The surface this binder covers on isochorismatase from Picrophilus torridus is built mostly of helices, with a few loops, and mixes nonpolar side chains with charged ones. The binder is a 63-residue miniprotein with three helices.

Target sequence: MRYPGVEKSIIIFINNDMEFFNNIFSKMEIIMALDYINHFVEKYKIPVISTRRPINYSTSNPELMEFKMEVDKRRLMGKVPESPMDKKFADDFTLKRLTGDDYSVFKEDIFYKTNLDKIIKEQNKIDLLLCGFFTDTDVFISAVSAYIKEFNVYIISDATSTYSERLYFQSLEMLSYFGTVIDTRDMEKYF

Starting binder: MDDDLYDDLDEFYRAMYEARESGDRDAFLRFAELFAEFFNADSGEDARAALRLFRRSKRKSRR

All structures here, and every shift toward stronger or weaker binding, come from computation and have not been checked by experiment. Each step mutates the current lead, at first the starting binder, and only improvements are carried forward. Mutated positions belong to the binder, and the residues they touch belong to the target.

## Step 1: Three glutamates and a phenylalanine

What does Y6F+M16E+D24E+D42E do? Met16 rests on Phe140, Asp42 hydrogen-bonds to Tyr112 and pairs with Lys113, and Tyr6 and Asp24 graze Arg74 and Tyr177, respectively.

Predicted binding is far weaker, and the binder cannot be placed reliably. A charge against Phe140 may be costly, though any of the four mutations could contribute.

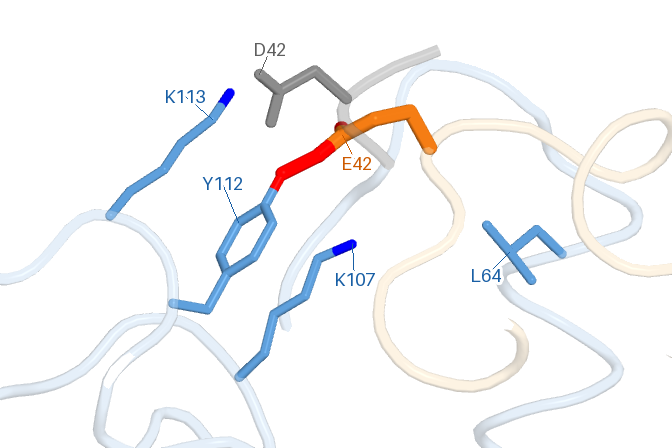
D42E is shown near target Leu64, Lys107, Tyr112 and Lys113, with the old side chain gray, the new one orange and the target blue. Here and below, any dashes link polar atoms that lie close in one sampled model; the text counts only contacts that most of the models share.

## Step 2: Around the second helix

Asp8 and Ala41 form backbone hydrogen bonds to Arg74 and Lys107, Ala32 brushes Val144, and Phe38 lies against Glu63 and Leu64. How does D8N+A32M+F38H+A41Q fare?

The predicted effect is strongly negative, with no dependable model of the complex. Methionine may crowd position 32, or histidine may be too polar at 38.

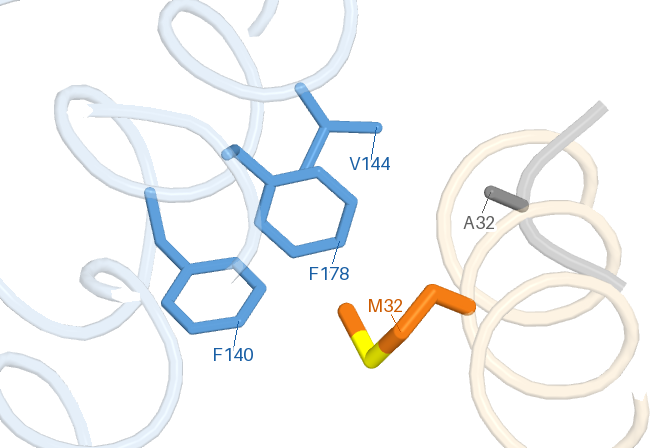
A32M appears with target Phe140, Val144 and Phe178.

## Step 3: Positions 16 and 32

What follows from M16Q+A32I, which alters the residue on Phe140 and the alanine near Val144?

Predicted binding weakens, and the binder's placement is uncertain. Met16 has now twice given way to something polar in a losing design, suggesting that Phe140 prefers a nonpolar neighbor. Isoleucine's bulk could also matter.

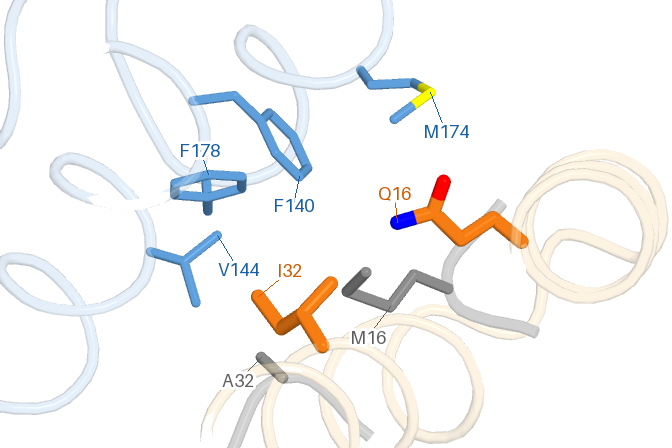
A32I and M16Q are drawn with target Phe140, Val144, Met174 and Phe178.

## Step 4: Two phenylalanines

Phe28 sits against Met174, Tyr177 and Phe178, and Phe38 against Glu63 and Leu64. Does F28W+F38K suit these sites?

The predicted effect is negative, and no trustworthy complex emerges. Tryptophan may be too large, or lysine a poor partner for Leu64 despite the nearby glutamate.

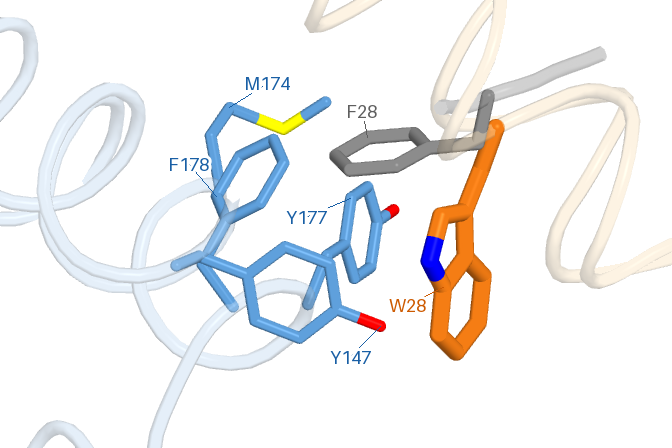
F28W is shown among target Tyr147, Met174, Tyr177 and Phe178.

## Step 5: Leucine in the opening loop

Leu5 leans on Gln170. What happens when L5V shortens it?

Predicted binding is about the same. Valine only skims Arg74, while binder Ala41 gains a backbone hydrogen bond to target Asn61. The Gln170 contact seems dispensable.

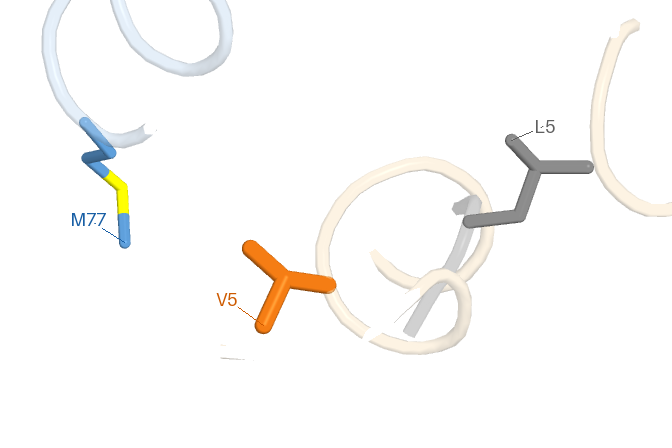
L5V is drawn with target Met77, the old binder overlaid on the new pose.

## Step 6: Three rings and a leucine

Leu5 touches Gln170, Tyr17 touches Met174, Phe28 meets Met174, Tyr177 and Phe178, and Phe39 spans Leu64, Phe67, Glu108 and Ile141. What comes of L5I+Y17L+F28N+F39L?

Predicted binding is much weaker, with no credible placement. Removing three aromatic rings probably strips away too much nonpolar packing, though their shares cannot be separated.

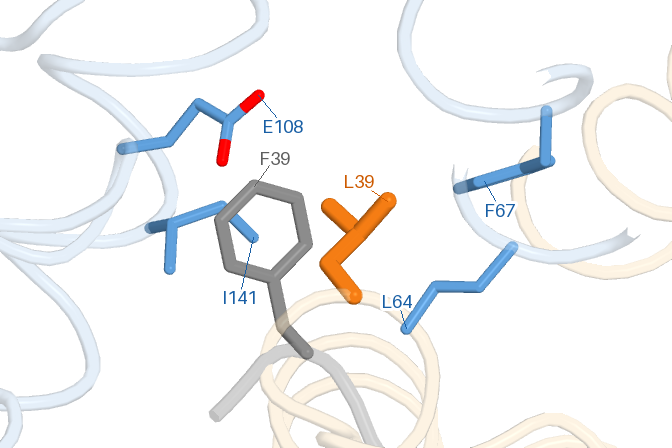
F39L appears beside target Leu64, Phe67, Glu108 and Ile141.

## Step 7: A longer acid

The backbone of Asp7 hydrogen-bonds to Arg74. Does D7E make a difference?

The predicted effect is neutral. Glutamate finds no lasting partner, and the bond from binder Ala41 to target Asn61 appears again. This loop position seems to contribute little.

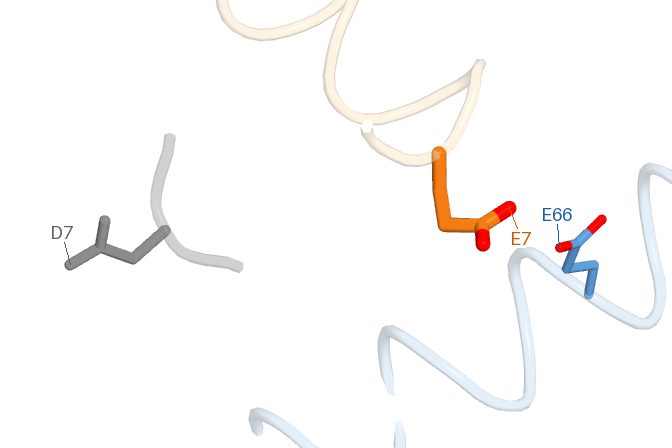
D7E is shown with target Glu66, the old binder superimposed on the new pose.

## Step 8: A charge at position 29

Leu29 lies against Tyr147. What does L29R bring?

The predicted effect is positive, and this becomes the current lead. Arginine packs against Ile148, hydrogen-bonds to its backbone and forms a salt bridge with Glu150. Its long stem and charged tip likely suit a spot where nonpolar surface borders an acid.

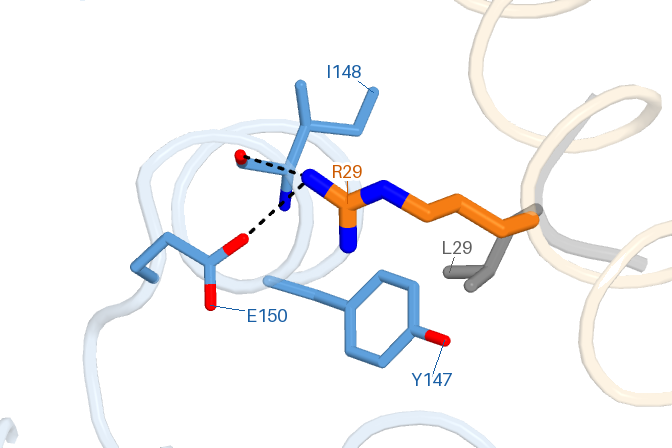
L29R is drawn with target Tyr147, Ile148 and Glu150.

## Step 9: Position 35

Phe35 rests on Phe140 and Ile141. How does F35I, which keeps the position nonpolar, compare?

Predicted binding is far weaker. Isoleucine scarcely reaches either residue. Because this mutation stands alone, it is good evidence that nonpolar character is not enough here: the ring's reach and flat face probably matter.

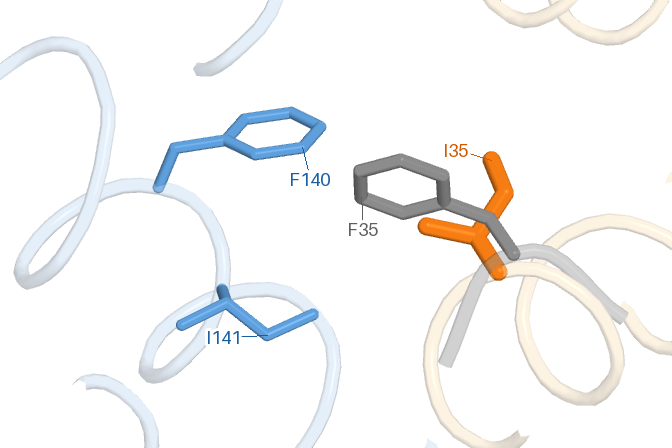
F35I is shown facing target Phe140 and Ile141.

## Step 10: The first and third helices

In the current lead, Tyr13 touches Phe140, Arg20 touches Tyr177, Ala47 touches Glu63, and Leu51 grazes Glu63. What is the result of Y13F+R20Y+A47V+L51E?

Predicted binding hardly changes, although the binder shifts. Phe13 meets Leu167, Gln170 and Met174. Tyr20 packs against Glu173 and Met174 and hydrogen-bonds to Ser176 and the Glu173 backbone. Val47 just brushes Leu64, and Glu51 has no steady partner. Gains and losses may cancel.

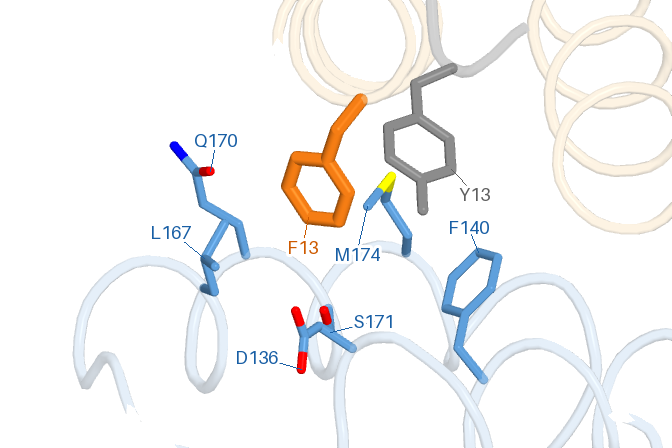
Y13F appears with target Asp136, Phe140, Leu167, Gln170, Ser171 and Met174.

## Step 11: Lysine and valine

Arg20 lies on Tyr177, while Phe39 contacts Leu64, Phe67, Lys107, Glu108 and Ile141, with a backbone hydrogen bond to Lys107. Where does R20K+F39V lead?

The predicted effect is negative. The binder moves, and Lys20 reaches Glu173, Met174 and Tyr177, but Val39 keeps only Ile141. The lost packing at 39 is the likelier cause.

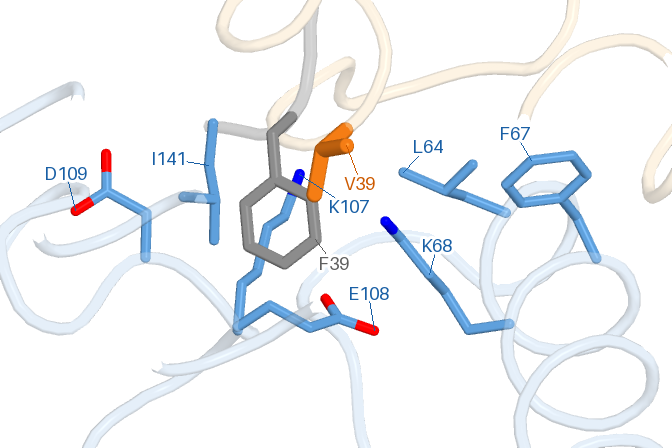
F39V is drawn with target Leu64, Phe67, Lys68, Lys107, Glu108, Asp109 and Ile141.

## Step 12: Two rings on the first helix

Leu9 touches Phe67 and Glu70, and Arg20 still touches Tyr177. How does the design respond to L9Y+R20F?

Predicted binding is stronger, making this the current lead. In a shifted pose, Tyr9 packs against Phe67 and Val71 and hydrogen-bonds to Arg75, while Phe20 covers Glu173 and Met174. Either ring may help by burying more surface. Binder Arg29 loses its bond to the target's Ile148 backbone.

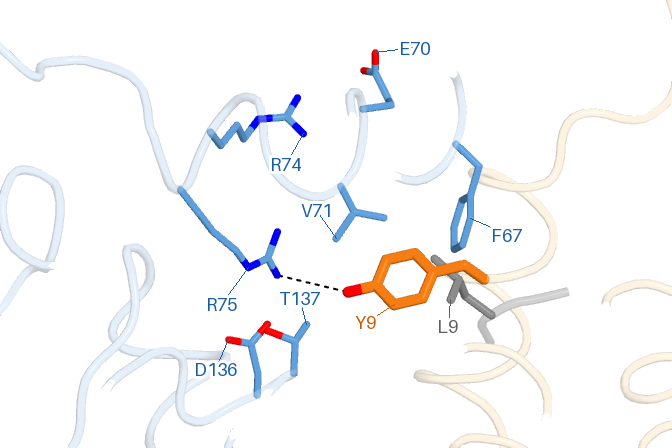
L9Y is shown among target Phe67, Glu70, Val71, Arg74, Arg75, Asp136 and Thr137.

## Step 13: Positions 20 and 39

Phe20 covers Glu173 and Met174. Phe39 now meets Phe67, Glu108 and Ile141, its backbone bonded to Lys68. What does F20Y+F39L do?

The predicted effect is strongly negative. Tyr20 adds Tyr177 to its contacts, while Leu39 loses Glu108 and keeps the rest. These modest changes do not explain so large a drop. Still, every design replacing Phe39 has lost ground, whereas Tyr20 appeared in a neutral step, so suspicion falls on leucine.

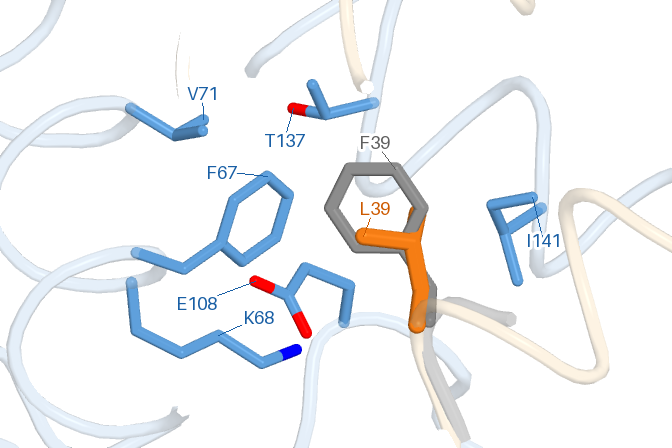
F39L appears with target Phe67, Lys68, Val71, Glu108, Thr137 and Ile141.

## Step 14: Four aliphatic side chains

Asp8 now has no steady partner, Ala32 touches Phe140 and Phe178, Ala36 grazes Ile141 and Val144, and Phe38 rests on Phe67. How does D8A+A32V+A36V+F38L fare?

Predicted binding strengthens, and all four mutations enter the current lead. Ala8 and Leu38 lie against Phe67, Val32 adds Val144, and Val36 settles onto Ile141 and Val144. The valines plausibly fill small gaps, though no mutation is tested alone. Larger residues at 32 appeared only in losing combinations, which hints at limited room.

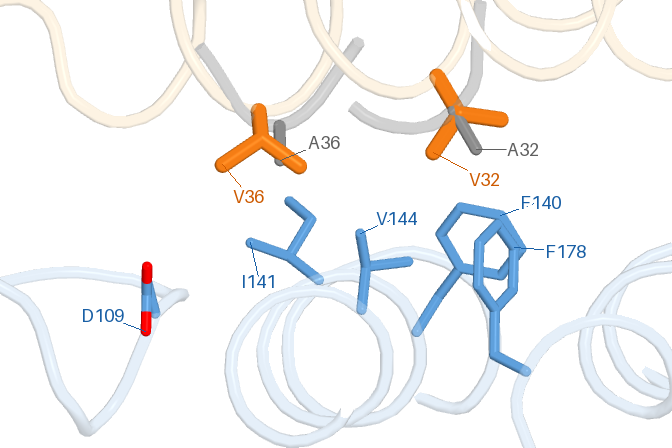
A32V and A36V are drawn with target Asp109, Phe140, Ile141, Val144 and Phe178.

## Step 15: Flexible chains for rings

Tyr9 now packs against Val71 and Thr137 and hydrogen-bonds to Asp136, while Phe35 rests on Phe140 and Ile141. What follows from Y9R+F35M?

The predicted effect is negative. Arg9 turns to Phe67, packing against it and bonding to its backbone, and Met35 keeps only Phe140. Losing Ile141 echoes step 9, but the loss of Tyr9 may count too.

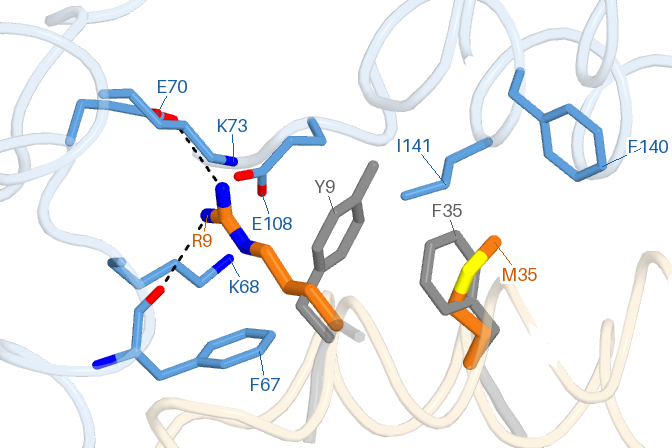
Y9R and F35M are shown with target Phe67, Lys68, Glu70, Lys73, Glu108, Phe140 and Ile141.

## Step 16: Tyrosines at 25 and 28

Asp4 has no stable contact, Arg25 touches Tyr177, Phe28 meets Met174, Tyr177 and Phe178, and Gly44 skims Asn61, Glu63 and Leu64. Does D4E+R25Y+F28Y+G44S change anything?

Predicted binding stays roughly level. Glu4 remains free, Tyr25 keeps Tyr177, and Ser44 touches Glu63. Tyr28 retains its neighbors and hydrogen-bonds to the Met174 backbone. Preserved packing may matter more than the added bond.

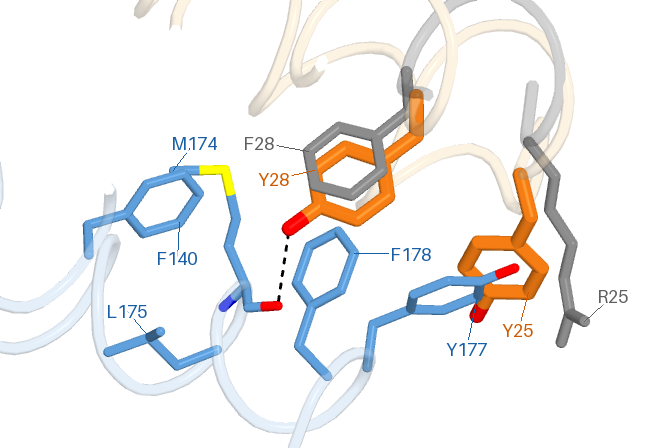
F28Y and R25Y appear with target Phe140, Met174, Leu175, Tyr177 and Phe178.

## Step 17: Positions 13 and 31

Tyr13 packs against Leu167, Gln170 and Met174 and hydrogen-bonds to Ser171 and the Leu167 backbone, while Phe31 has no steady contact. What is the effect of Y13M+F31Y?

The predicted effect is neutral. Met13 only brushes Met174, and Tyr31 stays clear of the target. The contacts do not explain why giving up so much costs so little.

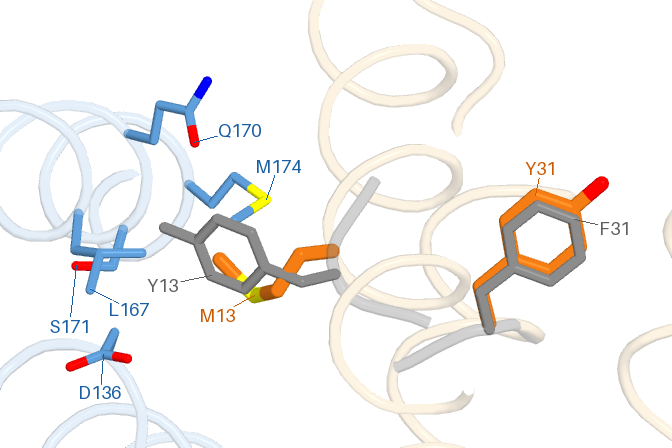
Y13M and F31Y are drawn with target Asp136, Leu167, Gln170, Ser171 and Met174.

## What this target wants

The best design comes from step 14 and carries D8A+L9Y+R20F+L29R+A32V+A36V+F38L. Its predicted binding is far stronger than the starting binder's, and its interface is modelled with confidence.

Final binder: MDDDLYDAYDEFYRAMYEAFESGDRDAFRRFVELFVELFNADSGEDARAALRLFRRSKRKSRR

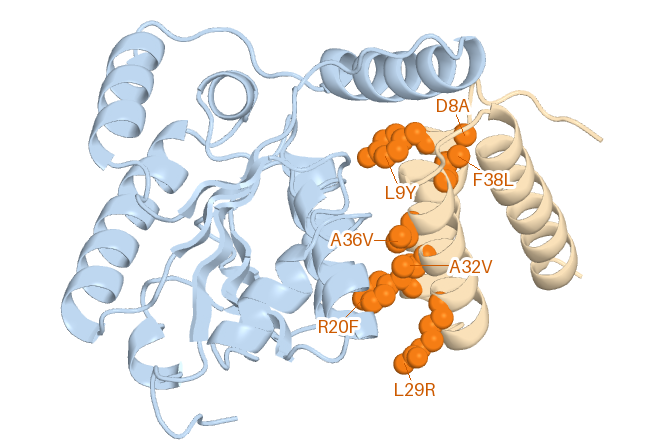
The whole final complex is shown with the target pale blue, the binder pale orange and the side chains that differ from the start as orange spheres.

The predictions favor a nonpolar core on the binder's second helix. Phe35 against target Phe140 and Ile141 has the clearest support. Phe39 appears to need its ring to span target Phe67 through to Ile141, and position 28 accepts phenylalanine or tyrosine against target Met174, Tyr177 and Phe178. Valines at 32 and 36, facing target Val144, are favored as part of a group with Ala8 and Leu38 on target Phe67.

On the first helix, the predictions favor Tyr9 and Phe20 as a pair, with Met16 kept against target Phe140. Arginine at 29 helps on its own, although in the final model it lies on target Tyr177 without its earlier salt bridge. Polar contacts complete the rim: binder Asp10 with target Arg74, Asn40 with Asp109, Asp42 with Lys107 and Lys113, and Arg48 with Glu63. Binder positions 5, 7 and 13 tolerate the changes tried in neutral steps.

Above all, the predictions argue against replacing the rings at 35 and 39. With less certainty, since these mutations came in groups, they also disfavor polar residues at 16 and 38, tryptophan or asparagine at 28, and anything larger than valine at 32.